# Mutating a minibinder against ribonuclease VapC

The target is the bacterial ribonuclease VapC.

Target sequence: MKYFLDSNIVIYFIKGKFRKIGEKLEEHEKDIVIPSVVLAELEYGARNSSDYEKTISVYKAFFDLYPTAVFDKKSSVEYGKLRKILSSNGIIIGPNDMMIAATVLANDGTLITHNVEEFSRVEGLLIEDWTTECVVK

Starting binder sequence: MSKIIRELKLLLKFMERIMKRLGISKEYKKKFKKLLKEFEKIGDKDEEKLEDFLEMLRSFLSEFIEYLLDYDDDDE

A model of the two together, with the target as the first chain:
Amino acid sequence: MKYFLDSNIVIYFIKGKFRKIGEKLEEHEKDIVIPSVVLAELEYGARNSSDYEKTISVYKAFFDLYPTAVFDKKSSVEYGKLRKILSSNGIIIGPNDMMIAATVLANDGTLITHNVEEFSRVEGLLIEDWTTECVVK
Amino acid sequence: MSKIIRELKLLLKFMERIMKRLGISKEYKKKFKKLLKEFEKIGDKDEEKLEDFLEMLRSFLSEFIEYLLDYDDDDE
């Protein structure tokens, strides 16, 4: 099983906010994957910081630990499917979140996120929240 | 051994990569080397000392990240 990290999980680990994240990263070390859209989000975040070079260097040190999953042709197929279902139901999700979900679906993975409410709207997406002290229903 | 030691190894690997990318000062490299020597003195079955070291390492990392990212003073 591959575990795909969203941007907030990466930032929480770096800042040491939730111990569970480090425990889970160690437990699943060989199965951690970073979506390329998350790299893009953190690149933008670093450019909004007071010191781009220091911030991006910290993020890249984290990215060096794990492989990247590119948003590829399979991801674009999954994106079209999930977006059509969401729009047919009148549901709005952020465009980056749709691309992240599509990447995870294309790779038959599990998304690691604290934004369970938003991502749970995507049919067939497996979700875990590594910031909780107890298992969410 | 295993869960605490593996988490320590993850944190140490992450810090090493930060130091490699940023060309960190000799002062911080010396502090990091001292932490590695302290880790080597702890037996892999001494869970209390390993837990104490993990907490110290997390505090060091948090302080180090704050030094790198927040020391520029501006949230602009």
């Amino acid at each position: 099983m591959k575990y795909f990290l969203d941007s907030n999980i990466v930032i929480y680990f770096i800042k040491g906010k939730f111990r569970k994240i480090g425990e889970k990263l160690e437990e699943h070390e060989k199965d951690i994957v970073i979506p390329s859209v998350v790299l893009a989000e953190l690149e933008y975040g670093a450019r909004n910081s007071s010191d781009y070079e220091k911030t991006i260097s910290v993020y890249k040190a984290f990215f060096d630990l794990y492989p990247t999953a590119v948003f590829d042709k399979k991801s674009s197929v999954e994106y079209g499917k999930l977006r059509k279902i969401l729009s047919s139901n009148g549901i709005i999700i952020g465009p980056n979140d749709m691309m992240i979900a599509a990447t995870v679906l294309a790779n038959d993975g599990t998304l690691i996120t604290h934004n369970v409410e938003e991502f749970s709207r995507v049919e067939g997406l497996l979700i875990e929240d590594w910031t909780t002290e107890c298992v969410v229903k | 051994m295993s869960k605490i030691i593996r988490e320590l190894k993850l944190l140490l690997k992450f810090m090493e990569r930060i130091m490699k990318r940023l060309g960190i000062s000799k002062e911080y490299k010396k502090k990091f080397k001292k932490l590695l020597k302290e880790f080597e003195k702890i037996g892999d079955k001494d869970e209390e000392k390993l837990e104490d070291f993990l907490e110290m390492l997390r505090s060091f990392l948090s302080e180090f990240i704050e030094y790198l990212l927040d020391y520029d003073d501006d949230d602009e």

All structures here are computed, and every statement about binding is a prediction drawn from a modeled interface, not a measurement.

## Trial 1: Asp72Ala

Asp72Ala ranks lower than the starting design, our first baseline. Binder Asp72 sits in a loop with no stable target contact, yet the variant cannot be placed reliably on the target. The contacts do not explain this, and Asp72 stays.

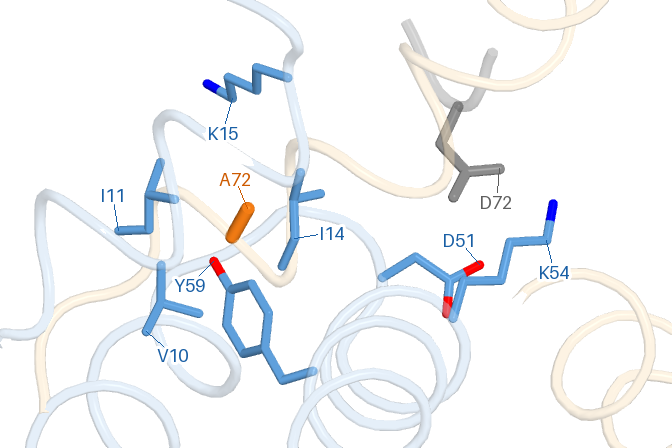
Asp72Ala laid onto the earlier pose, with the old side chain gray, the new one orange and target residues, including Lys15, Lys54 and Tyr59, blue. Each close-up shows one of several predicted models, with close polar atoms joined by dashes; only those that persist from model to model count as bonds in the text.

## Trial 2: Lys9Leu

Lys9Leu leaves the prediction about level. Neither side chain at this helix 1 position holds on to the target, so the added hydrophobic surface apparently finds no partner. The baseline stands.

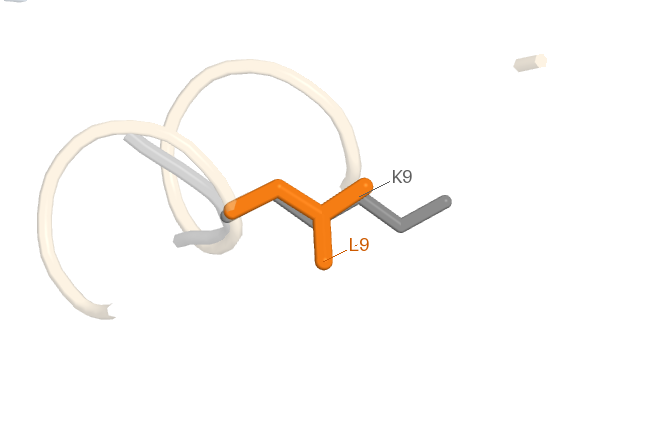
Lys9Leu, with no target residue near enough to draw.

## Trial 3: Glu51Tyr

With Glu51Tyr, predicted binding is essentially unchanged. In helix 3, binder Glu51 forms a salt bridge with target Arg19, while tyrosine makes no lasting contact. That bridge seems dispensable on its own, but the mutation is not kept.

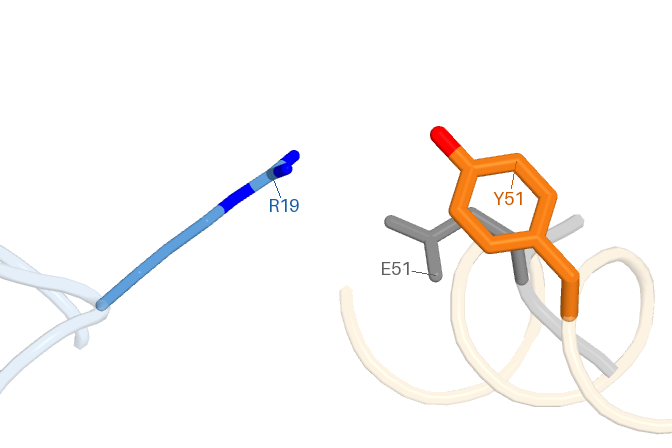
Glu51Tyr beside target Arg19.

## Trial 4: Arg58Glu and Ile65Met

Together, Arg58Glu and Ile65Met come out behind in the prediction. In helix 3, binder Arg58 lies against target Arg19 despite their like charges, and Ile65 rests on target Ile14 and Val58. Glutamate could in principle relieve the repulsion, but the variant's binding position is uncertain and neither mutation can be blamed alone. Both are dropped.

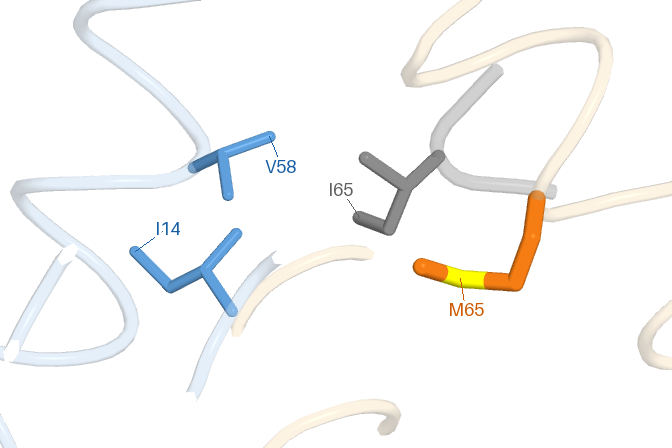
Ile65Met with target Ile14 and Val58.

## Trial 5: Glu7Asp and Glu76Val

The pair Glu7Asp and Glu76Val scores below the baseline. Binder Glu7, in helix 1, presses against the similarly charged target Glu23, while terminal Glu76 has no regular partner. Aspartate shortens the side chain without removing the charge. With no dependable model of the complex, the cause stays open, and the pair is discarded.

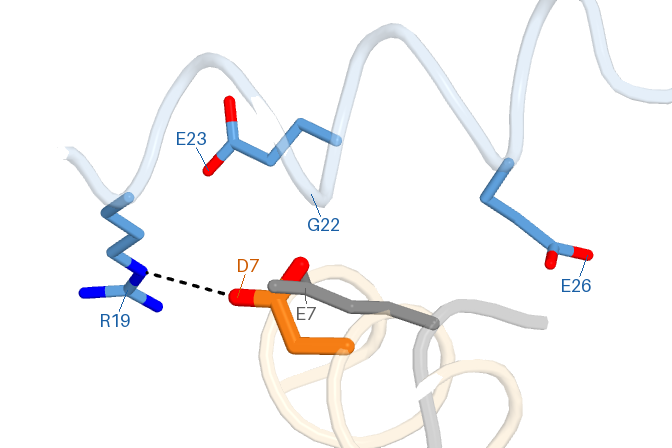
Glu7Asp with target Arg19, Gly22, Glu23 and Glu26.

## Trial 6: Glu55Gln

Glu55Gln ranks alongside the baseline and is not adopted. Binder Glu55, in helix 3, forms a salt bridge with target Arg19, which neutral glutamine gives up without replacement. As with Glu51, one acid seems expendable, perhaps because the other remains.

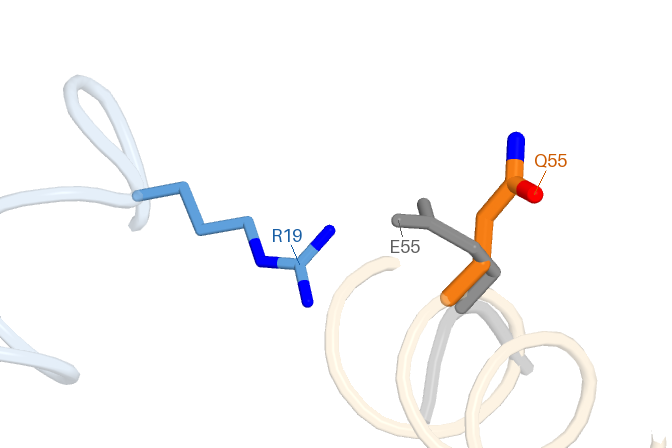
Glu55Gln beside target Arg19.

## Trial 7: Asp74Ala

Asp74Ala makes little difference to the prediction. Neither residue at this position in the binder's tail engages the target. Elsewhere, binder Glu55 loses its bridge to target Arg19, again at no evident cost. The baseline is unchanged.

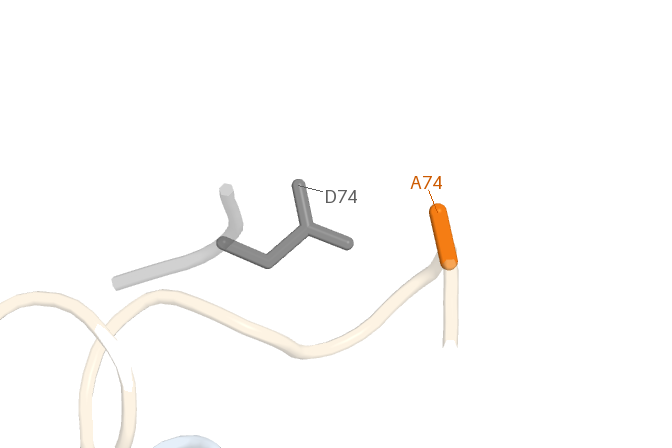
Asp74Ala, with the old binder laid onto the new pose and no target residue close enough to show.

## Trial 8: Arg21Ile

Predicted binding is weaker with Arg21Ile. From helix 1, binder Arg21 stretches across target Ser57, Lys60 and Ala61 and pairs with Asp64. Isoleucine is shorter, uncharged and branched close to the backbone, and the variant settles into no trustworthy arrangement. Which difference matters is unclear from this trial, and Arg21 stays.

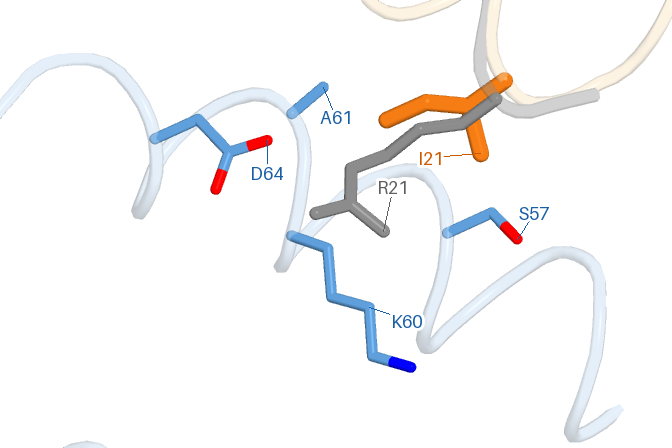
Arg21Ile with target Ser57, Lys60, Ala61 and Asp64.

## Trial 9: Arg6Tyr and Glu7Gln

Combining Arg6Tyr with Glu7Gln is expected to hurt. Binder Arg6 lies against target Glu26 and forms a salt bridge that tyrosine cannot make. Glutamine at position 7 removes the like charge beside target Glu23, so losing the bridge may outweigh any relief. However, the modeled placement is unreliable and the effects cannot be separated. Neither mutation is retained.

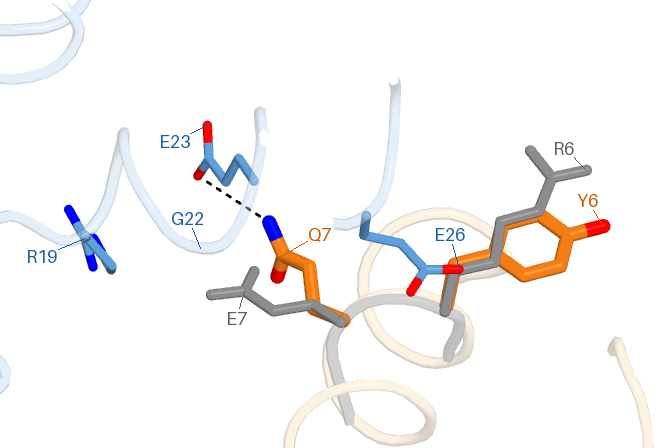
Arg6Tyr and Glu7Gln with target Arg19, Gly22, Glu23 and Glu26.

## Trial 10: Leu10Arg

Leu10Arg ranks lower and is set aside. Binder Leu10, in helix 1, sits against target Leu25, and arginine leaves no convincing bound arrangement. A charged group is probably costly to bury on this hydrophobic patch.

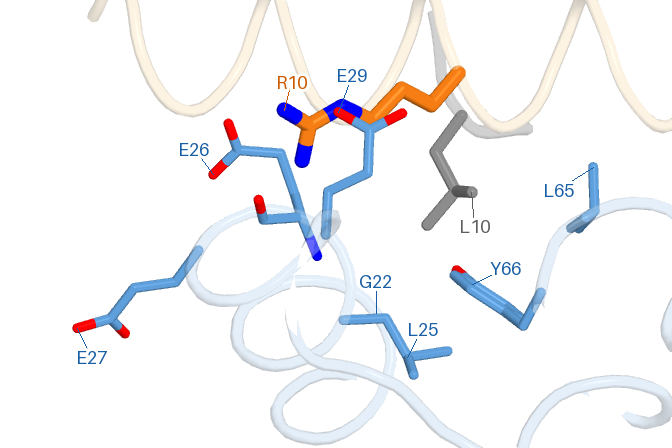
Leu10Arg laid onto the earlier pose, with target residues including Gly22, Leu25, Glu26 and Leu65.

## Trial 11: Phe14Gln

Phe14Gln comes out behind in the prediction. The ring of binder Phe14, in helix 1, nestles among target Phe13, Ile14, Ala61, Phe62 and Leu65. With the smaller, polar glutamine, the complex is no longer modeled with confidence. This suggests that Phe14 is a hydrophobic anchor, and it stays.

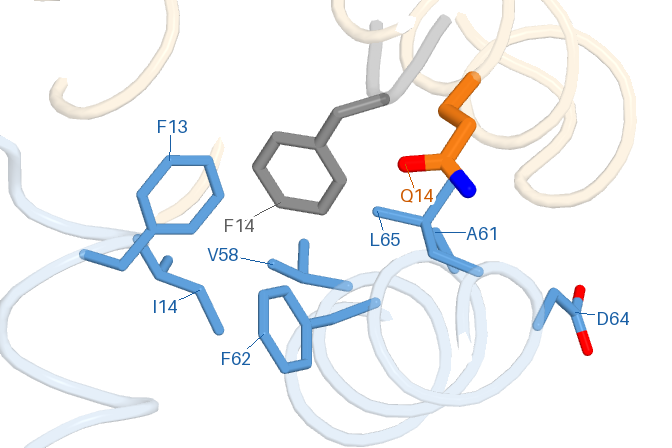
Phe14Gln laid onto the earlier pose, with target residues including Phe13, Ile14, Ala61, Phe62 and Leu65.

## Trial 12: Leu61His and Ser62Arg

With Leu61His and Ser62Arg, predicted binding is much stronger. In helix 3, binder Leu61 has no consistent target contact and Ser62 only grazes target Lys15. Now His61 hydrogen-bonds to the backbone of target Ile14, and Arg62 lies against Gly16, where a target helix gives way to a loop.

Helix ends often expose backbone groups that a polar side chain can satisfy, and glycine leaves room for close approach. That may explain the gain, although neither mutation is tested alone. Binder Phe14 loses touch with target Leu65, and binder Ile65 with target Val58. The double mutant becomes the baseline.

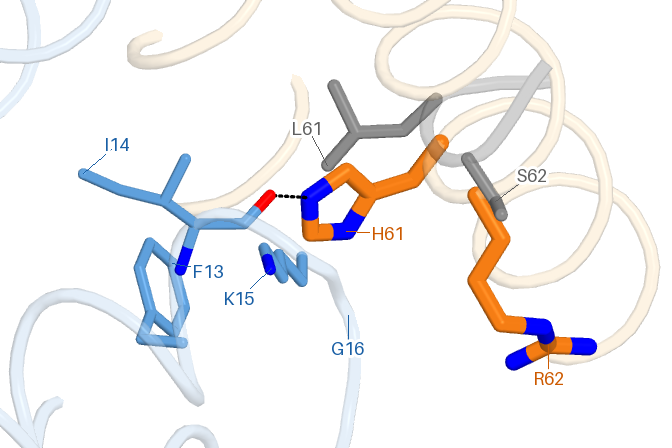
Leu61His and Ser62Arg with target Phe13, Ile14, Lys15 and Gly16.

## Trial 13: Leu10Met

Leu10Met scores above the new baseline and is carried forward. Binder Leu10 here touches target Phe13 and Leu25, and methionine keeps both while reaching Gly22 and Phe62. Its long, flexible side chain probably fills the patch better without bringing arginine's charge.

Binder Arg6 also gains a salt bridge with target Glu23 and contact with Glu27. Meanwhile, binder Ile18 slips off target Val58, and binder Arg21 off target Ser57.

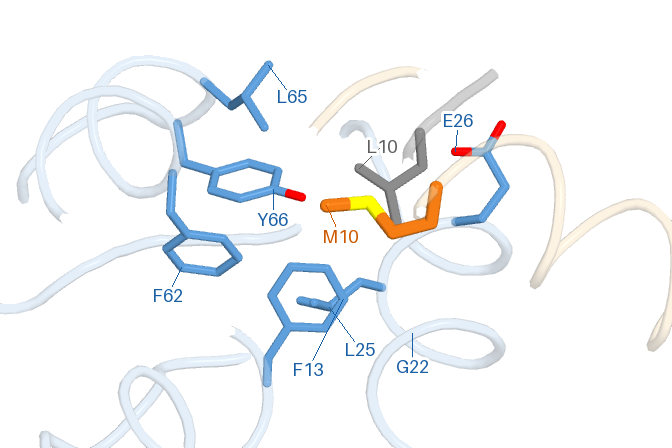
Leu10Met with target residues including Phe13, Gly22, Leu25 and Phe62.

## Trial 14: Glu7Leu

Glu7Leu is expected to help, and it joins the baseline. By this stage, binder Glu7 forms a salt bridge with target Arg19. Leucine instead lies against target Gly22 and Glu23, so nonpolar packing seems worth more here than the charge pair. The earlier aspartate and glutamine are both polar, though accompanying mutations cloud that comparison.

Binder Arg6 trades target Glu23 for a bridge with Glu26, and binder Lys3 also leaves Glu23. Binder Met10 gains contact with target Glu26, and binder Ile18 returns to target Val58.

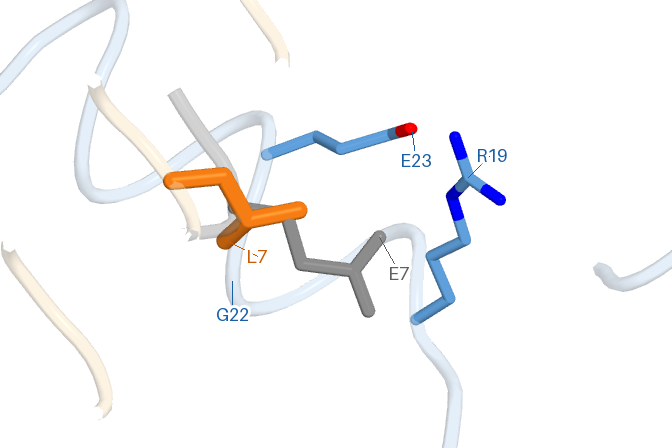
Glu7Leu with target Arg19, Gly22 and Glu23.

## Trial 15: Arg21Leu

Arg21Leu ranks about even with the baseline and is not kept. Leucine retains contact with target Ala61 but gives up Ser57, Lys60 and the Asp64 salt bridge. The bridge therefore looks optional here. Isoleucine may have fared worse because it suits a helix less well, or because the earlier baseline was less forgiving.

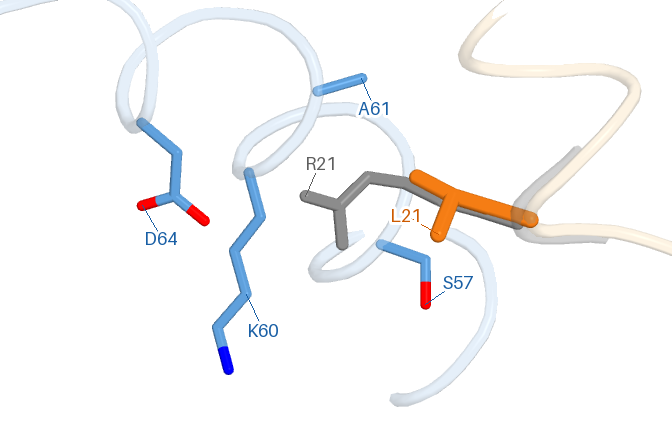
Arg21Leu with target Ser57, Lys60, Ala61 and Asp64.

## Trial 16: Lys9Leu and Arg21Leu

Pairing Lys9Leu with Arg21Leu yields no clear change in predicted binding. Binder Leu9 still finds no partner, Leu21 touches only target Ala61, and binder Leu69 loses contact with target Lys54. Neutral separately, the mutations are neutral together, and the baseline stands.

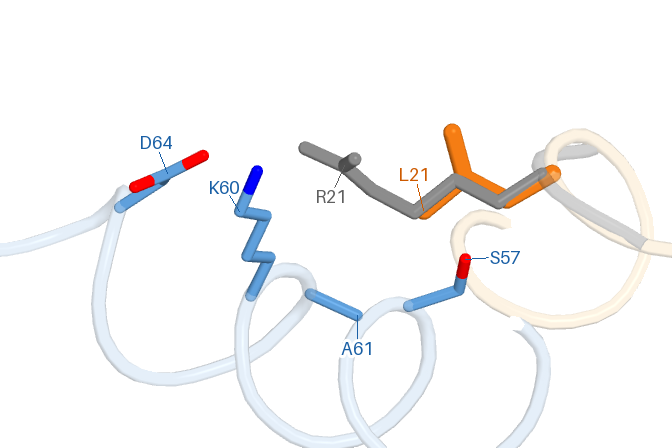
Arg21Leu in the double mutant, with target Ser57, Lys60, Ala61 and Asp64.

## The resulting design

The best design comes from trial 14 and carries Glu7Leu, Leu10Met, Leu61His and Ser62Arg. It ranks far higher than the start, with a confidently modeled interface.

Final sequence: MSKIIRLLKMLLKFMERIMKRLGISKEYKKKFKKLLKEFEKIGDKDEEKLEDFLEMLRSFHREFIEYLLDYDDDDE

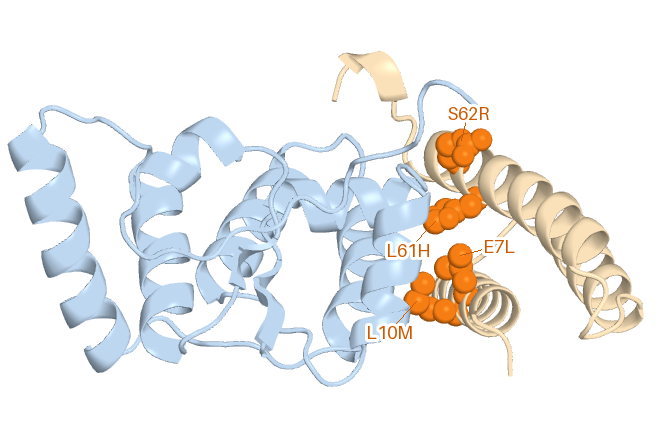
The whole final complex, with the target pale blue, the binder pale orange and side chains that differ from the start as orange spheres.

## What VapC wants from a binder

The predictions favor a nonpolar face on binder helix 1: leucine at 7 against target Gly22 and Glu23, methionine at 10 against Phe13 and Gly22, and phenylalanine at 14 among Phe13, Ile14, Ala61 and Phe62. On helix 3, they favor His61 and Arg62 together. In the final model both lie against target Gly16, and the histidine hydrogen-bonds to the backbone of target Phe13, Ile14 and Gly16.

Salt bridges appear more negotiable. Binder Glu51 or Glu55 can give up target Arg19, and leucine can replace Arg21, with little predicted change. Binder Arg6, paired with target Glu26, and Ile65, against target Ile14, are prudent to keep, though neither is tested alone.

The predictions argue against arginine at binder position 10, glutamine at 14, isoleucine at 21 and, for unexplained reasons, alanine at 72. Added hydrophobicity that meets no target surface, as at position 9, brings no expected benefit.